Researcher: The target here is the bacterial PhnA protein, and the binder is a small helical protein of 83 residues. The site is awkward: greasy side chains sit on a strand, with acidic and basic groups crowded around them. A binder has to cover the grease and still give each charge a suitable partner. These are the two chains.
Target sequence: MVVKDSNGNQLNDGDSVSVIKDLSPKGAPTIKRGTKVKIRLTDNEEEVEGKVNGSMMVLRVEFLKKL
Starting binder: NQEEEEEEEEAGADGPPTPVALAAAAALADALERRVEALGGDDQAAHRLITRSYYRFVRKYKSRRAFYRNPRLRDLIREYGLQ

This is the structural model for those sequences.
Amino acid sequence: MVVKDSNGNQLNDGDSVSVIKDLSPKGAPTIKRGTKVKIRLTDNEEEVEGKVNGSMMVLRVEFLKKL
Amino acid sequence: NQEEEEEEEEAGADGPPTPVALAAAAALADALERRVEALGGDDQAAHRLITRSYYRFVRKYKSRRAFYRNPRLRDLIREYGLQ
């Protein structure tokens, strides 16, 4: 399984990504564009997890850019 | 006799899900759906509950895959933690 960011770059556990637009998860504060997140892969190539503002978030890779 | 608490720094990648972990995920899904419903639309409380439950599950069963493979748990985490 290969997980790729919005530009087609491969993502791996421990990579850092930037959020490419404001995201508004239900029940949590808005994640501003440009927020840096260290990610871990999930069992789904379309999403990764990362800690944002002290909370675990699941982020769609289409909204991420590998740093 | 004291119980040993383990701190795992390498809990990033995990192995294949075990039958025990899959069964635990199914039980957790039942409990979480009921608890989220009981919160009455308090999205912040639901988010915190699901997040805490996720971390506890992964710490206990060492399998993020077992959690995400369960469709009911995936739906909950997507609603309250996924964009």

Modeller: On the target, Met56, Met57 and Val58 form the greasy strip. Glu47, Glu49 and Asp43 supply negative charge nearby, while Lys26, Arg40 and Arg60 supply positive charge. The starting binder lays its third, fourth and fifth helices and its C-terminal tail over this area. Everything said here about structure or binding is computed from modelled complexes, and nothing has been measured.

Researcher: Take the binder's Thr51 first, on helix 3, where it packs against the target's Met56. The swap is T51N. What does the model say?

Modeller: It is predicted to be harmless, with no real change, so the starting design remains the current lead. Asn51 packs on the target's Ser55 instead, and its side chain hydrogen-bonds to the backbone of Met56. Probably the new polar contact roughly pays for the lost packing on Met56.

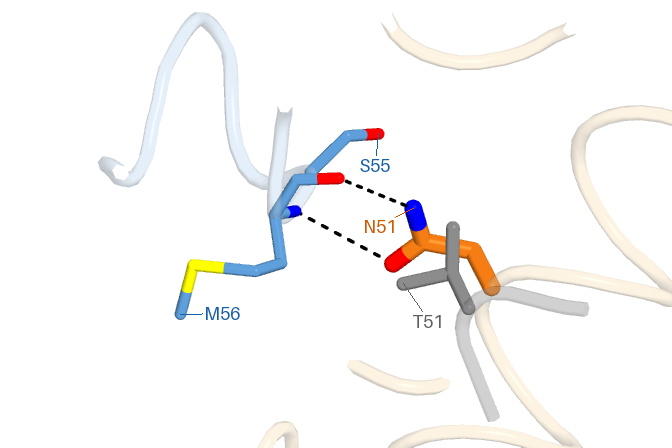
Close-up of T51N, with the old side chain in gray, the new one in orange and the target's Ser55 and Met56 in blue. Dashes in these pictures mark polar contacts in a single prediction; the discussion ignores those that don't recur across predictions.

Researcher: Next is R78K on helix 5. The binder's Arg78 forms a salt bridge with the target's Glu47, although the target's Arg60, a like charge, is also close. Does lysine do the same job?

Modeller: Not by this prediction: the variant is less likely to bind, and Arg78 stays. The model gives Lys78 no dependable position, so no contact can be credited to it. The likely cost is the salt bridge to Glu47, since keeping the positive charge is evidently not enough.

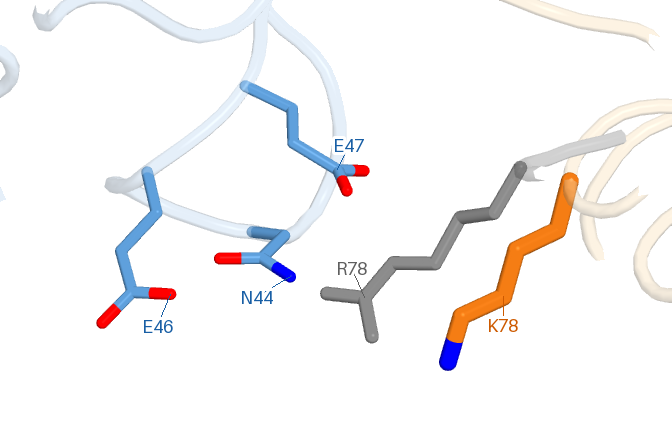
Close-up of R78K, with the target's Asn44, Glu46 and Glu47 drawn.

Researcher: Now A13E, in the loop after helix 1. The binder's Ala13 has no steady contact with the target. What does a negative charge do there?

Modeller: Almost nothing; the swap is computed to be neutral and is not carried forward. Glu13 only just reaches the target's Arg40. The charges are opposite, but so slight a contact probably adds little.

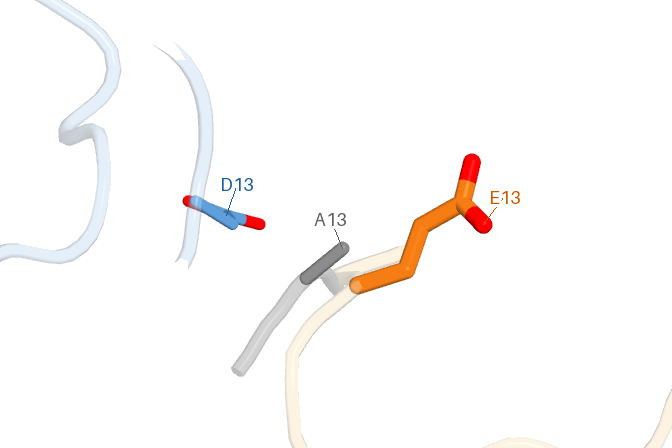
Close-up of A13E, with the target's Asp13 drawn.

Researcher: Then G81H, in the C-terminal tail. Gly81 has no side chain to offer, but its backbone hydrogen-bonds with the backbone of the target's Val58. What happens when histidine takes its place?

Modeller: This swap is predicted to stabilize the complex by a large margin, and it becomes the current lead. His81 packs over the target's Met56, Met57 and Val58, and its side chain hydrogen-bonds to the backbone of Val58. A plausible reason is that an aromatic ring now covers greasy surface that glycine left bare. Elsewhere, the binder's His47 gains a hydrogen bond to the backbone of the target's Lys26.

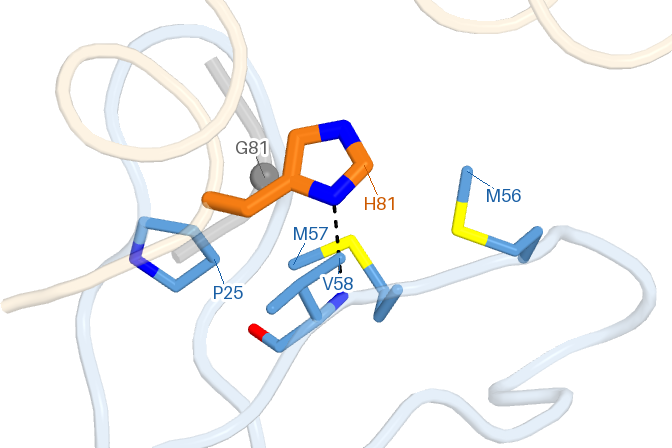
Close-up of G81H, with the target's Pro25, Met56, Met57 and Val58 drawn.

Researcher: With His81 in place, the neighbouring swap is L82Y. The binder's Leu82 packs on the target's Glu47, Val58, Leu59 and Arg60. Is that worth trading for an aromatic ring?

Modeller: By the model, yes: the variant is plainly more likely to bind, and Tyr82 joins the current lead. The ring touches fewer residues, packing on Val58 and Arg60. It may suit that pair because an aromatic face can lie against both a greasy side chain and a positively charged one. The binder's His47 and Thr51 also pick up hydrogen bonds to the target's Ser55, so the gain may not all arise at position 82.

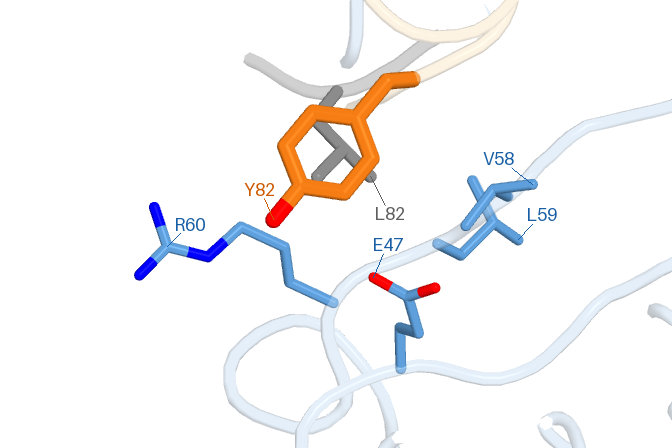
Close-up of L82Y, with the target's Glu47, Val58, Leu59 and Arg60 drawn.

Researcher: What about A11Y on helix 1? In the current lead, the binder's Ala11 makes no steady contact, so a large ring might find something to hold.

Modeller: It does find something, yet the swap is computed to be unfavorable and Ala11 is kept. Tyr11 packs on the target's Lys38 and Arg40. Meanwhile the binder's Ile77 loses its packing on the target's Met56. Whether that loss accounts for the result is unclear; the local contacts alone do not explain it.

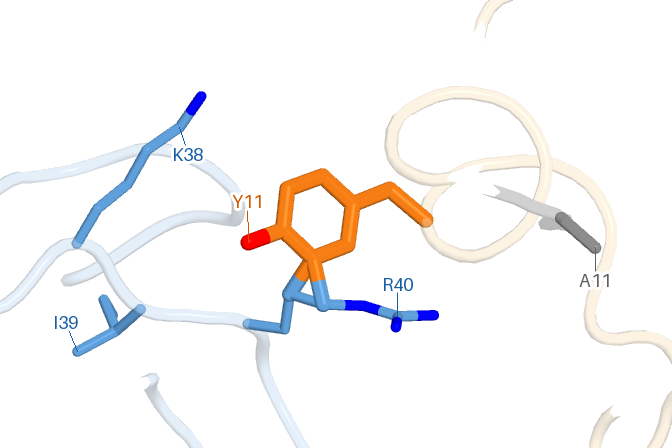
Close-up of A11Y, with the old binder laid onto the new pose and the target's Lys38, Ile39 and Arg40 drawn.

Researcher: R64Q removes a charge from helix 4. The binder's Arg64 packs on the target's Arg40, which looks like an unfriendly neighbour. Does neutral glutamine relieve the strain?

Modeller: Any relief is outweighed, because this variant is predicted to be strongly harmful. The current lead keeps Arg64. Gln64 hydrogen-bonds to the target's Glu49, but it brings no positive charge to that acidic residue. That missing charge is the likeliest reason, given that arginine formed a salt bridge with Glu49 in the starting model.

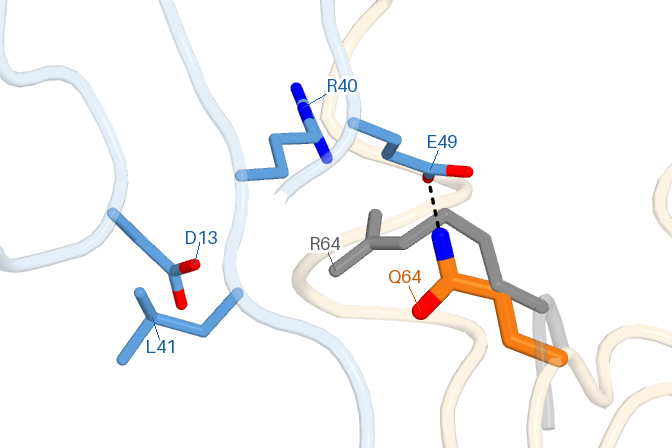
Close-up of R64Q, with the target's Asp13, Arg40, Leu41 and Glu49 drawn.

Researcher: Back to position 11, this time with A11E. Alanine still touches nothing steadily there. Does a charged residue behave differently from the tyrosine?

Modeller: Here the prediction is essentially flat, and alanine stays. Glu11 also lacks a steady contact with the target, which fits the absence of any clear effect.

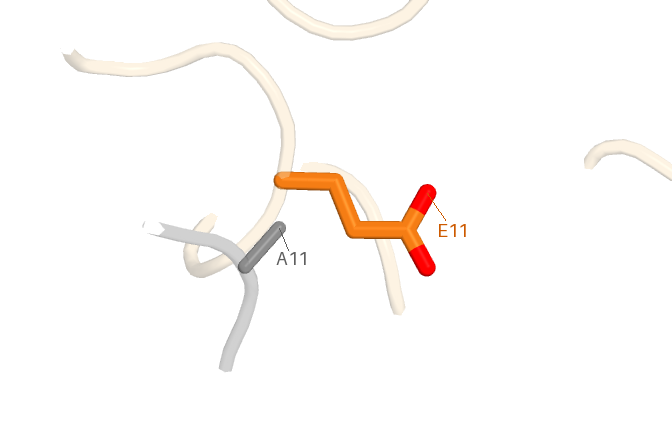
Close-up of A11E, with no target residue close enough to be drawn.

Researcher: The next variant makes two swaps together, A26D and Y82L. The binder's Ala26, on helix 2, has no steady contact, while Tyr82 packs on the target's Val58 and Arg60. What is the combined effect?

Modeller: The pair is predicted to destabilize the complex, so neither swap is adopted. Asp26 still touches nothing steadily. Leu82 recovers the broader packing on Glu47, Val58, Leu59 and Arg60. The result agrees with the earlier preference for tyrosine over leucine at 82, but this pair cannot show how much Asp26 contributes.

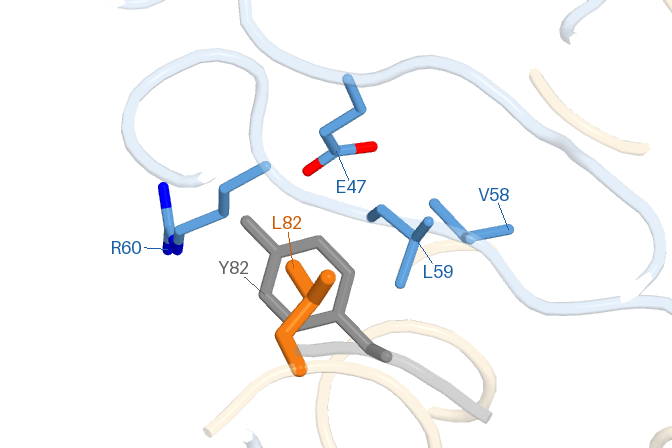
Close-up of Y82L, from the variant that also carries A26D, with the target's Glu47, Val58, Leu59 and Arg60 drawn.

Researcher: Consider H47N on helix 3. The binder's His47 packs on the target's Gly27 and Ala28, and its side chain hydrogen-bonds to Ser55 and to the backbone of Lys26. Can asparagine, smaller but still polar, replace it?

Modeller: Only in part, and the swap is computed to be unfavorable; His47 remains. Asn47 keeps the hydrogen bond to the backbone of Lys26 but loses the packing and the bond to Ser55. Its smaller side chain probably fills the space less well.

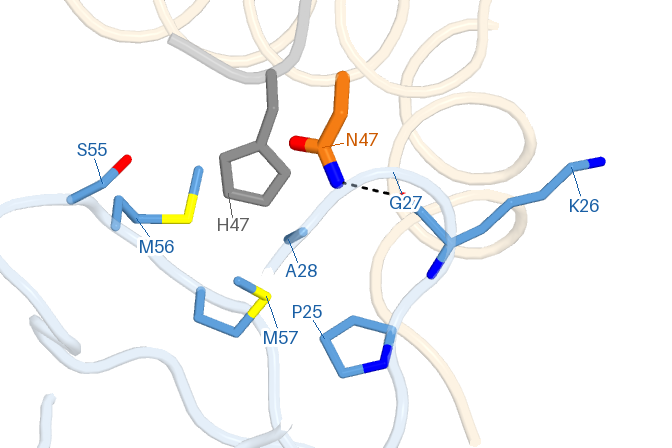
Close-up of H47N, with the target's Pro25, Lys26, Gly27, Ala28, Ser55, Met56 and Met57 drawn.

Researcher: Y54R, also on helix 3, puts a positive charge near the target's Glu49. The binder's Tyr54 currently packs on Glu49 and Met56. Does the charge pay off?

Modeller: The model says no: the variant is less likely to bind, and Tyr54 is retained. Arg54 does form a salt bridge with Glu49, but it also sits near the like charge of the target's Arg40. The packing on Met56 disappears, so the new charge pairing probably fails to make up for losing the aromatic ring.

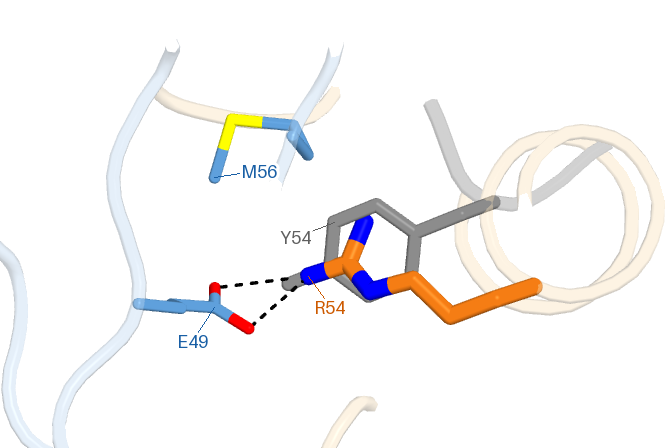
Close-up of Y54R, with the target's Glu49 and Met56 drawn.

Researcher: Now a double variant, R48N with T51N. The binder's Arg48 has no steady contact, and Thr51 now packs on and hydrogen-bonds to the target's Ser55. T51N alone changed little in the starting design. What happens to the pair in this background?

Modeller: Together they are predicted to be helpful, by a clear step, and both enter the current lead. Asn51 packs on Ser55, and its side chain hydrogen-bonds to the backbone of the target's Gly54 and Met56. Those bonds are a plausible contribution, as asparagine suits exposed backbone. Asn48 still makes no steady contact. R48N was never tested alone, and the background has changed, so the credit cannot be divided.

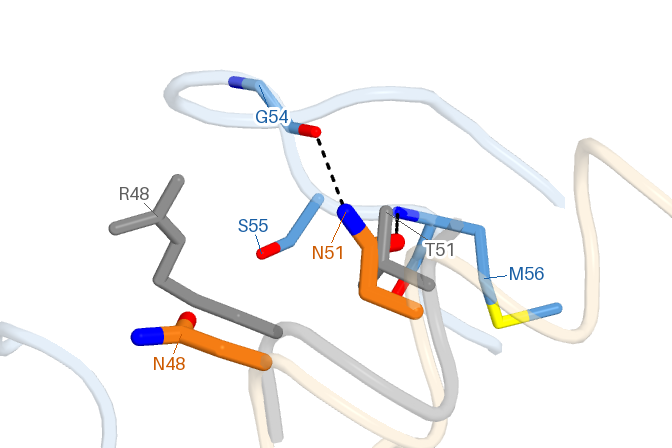
Close-up of T51N and R48N, with the target's Gly54, Ser55 and Met56 drawn.

Researcher: E79V breaks a charge pair: the binder's Glu79, on helix 5, has a salt bridge with the target's Lys26. How costly is that?

Modeller: Hardly at all, by this estimate. The swap is predicted to be harmless, though it offers no reason to replace Glu79. Val79 just grazes Lys26. The salt bridge presumably contributes little to the predicted binding.

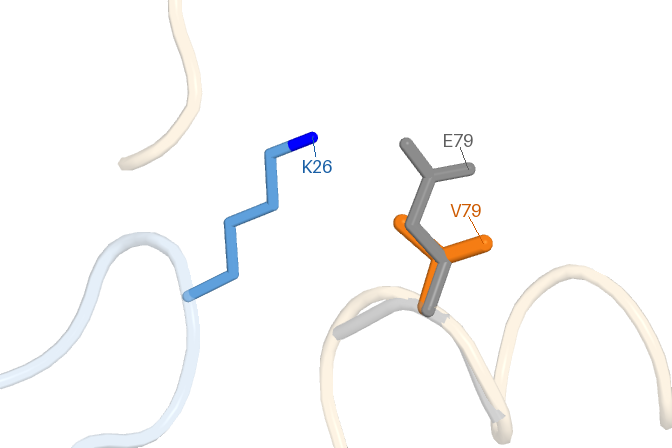
Close-up of E79V, with the target's Lys26 drawn.

Researcher: Q44A trims a side chain on helix 3. The binder's Gln44 makes only marginal contact with the target's Gly27. Is it dispensable?

Modeller: Surprisingly, no: the swap is predicted to be severely harmful, and Gln44 stays. Ala44 has the same marginal contact with Gly27, so the local picture does not explain the drop. Nearby, the binder's His47 loses its contacts with the target's Ser55, and Asn51 loses its bond to the backbone of Gly54. Whether those shifts cause the drop remains open.

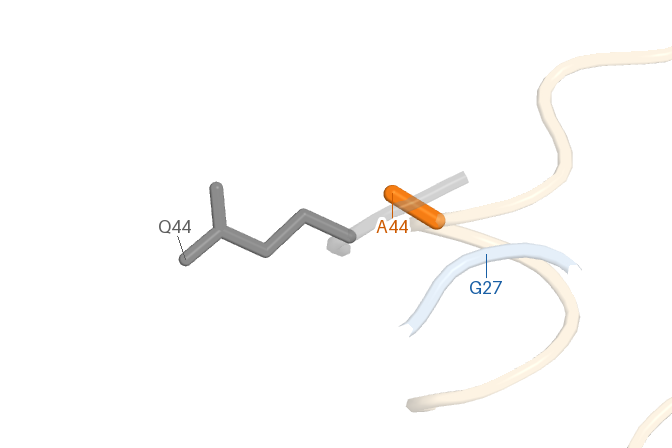
Close-up of Q44A, with the target's Gly27 drawn.

Researcher: E10M is on helix 1, where the binder's Glu10 lies at the fringe of the target's Arg40. Does it matter if that charge goes?

Modeller: Not noticeably; the predicted effect is neutral, and Glu10 is kept. Met10 has an equally faint contact with Arg40, so this spot is probably too peripheral to matter much.

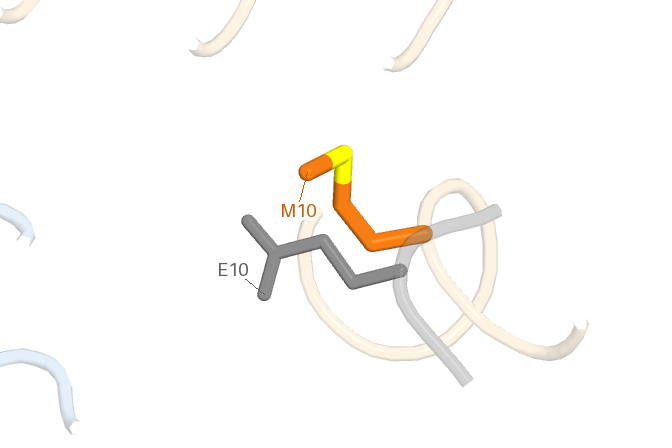
Close-up of E10M, with no target residue close enough to be drawn.

Researcher: Another pair: E6K on helix 1 and R69W on helix 4. The binder's Glu6 has no steady contact, while Arg69 forms a salt bridge with the target's Asp43. What does the model make of them?

Modeller: Taken together, they leave the prediction about where it was, so the current lead is unchanged. Lys6 still touches nothing steadily, and Trp69 hydrogen-bonds to Asp43. That bond may partly replace the salt bridge, but with two swaps at once, offsetting effects cannot be excluded.

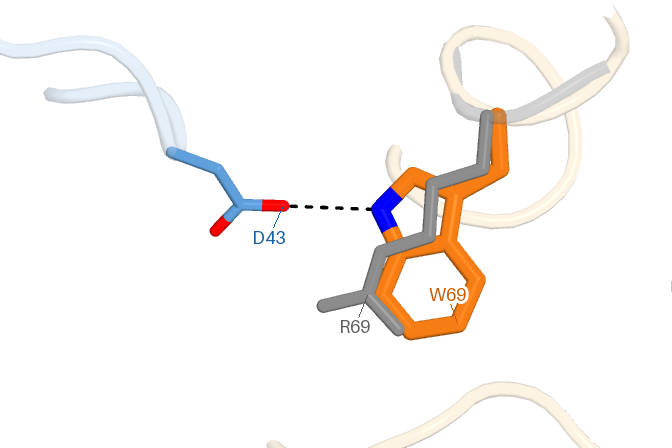
Close-up of R69W, from the variant that also carries E6K, with the target's Asp43 drawn.

Researcher: Which design stands as the overall best, then?

Modeller: It is the one carrying G81H, L82Y, R48N and T51N. It is predicted to be far better than the starting binder, with a confidently modelled interface, though whether it really binds is unknown.
Final binder: NQEEEEEEEEAGADGPPTPVALAAAAALADALERRVEALGGDDQAAHNLINRSYYRFVRKYKSRRAFYRNPRLRDLIREYHYQ

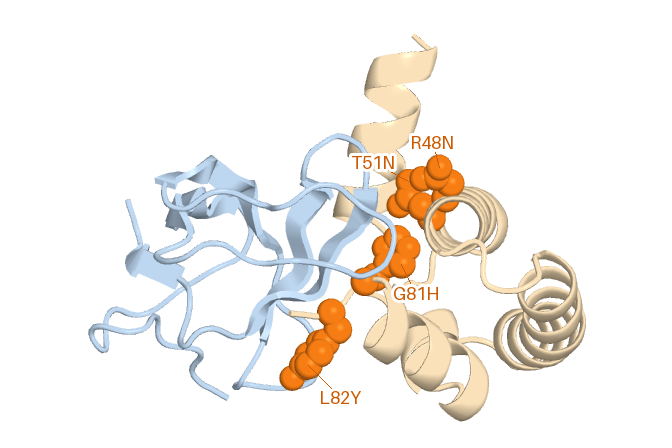
The whole final complex, with the target in pale blue, the binder in pale orange and the side chains that differ from the start as orange spheres.

Researcher: So what does this target want from a binder?

Modeller: The predictions favor aromatic cover over the target's greasy strip. On the binder, that means histidine rather than glycine at 81, tyrosine rather than leucine at 82, and tyrosine rather than arginine at 54. His47 is better kept than cut down to asparagine, since it both packs and hydrogen-bonds.

Researcher: And the charges?

Modeller: They matter unequally. Arginine is favored at 78, facing the target's Glu47, and at 64, near Glu49; lysine at 78 and glutamine at 64 both do worse. The salt bridge from Glu79 to Lys26 looks expendable. Asparagine at 51 can serve the exposed backbone around Met56, but its benefit appeared only alongside R48N in the later background.

Researcher: What should be avoided?

Modeller: Avoid trimming Gln44, even though its importance is unexplained, and avoid tyrosine at 11, where new contacts did not bring a better prediction. Positions 10 and 13 tolerated the single swaps tried, as did 11 with glutamate, so they look like poor places to seek gains. The broader lesson is that adding a contact or a charge pair is not enough if it costs good packing on the target's Met56.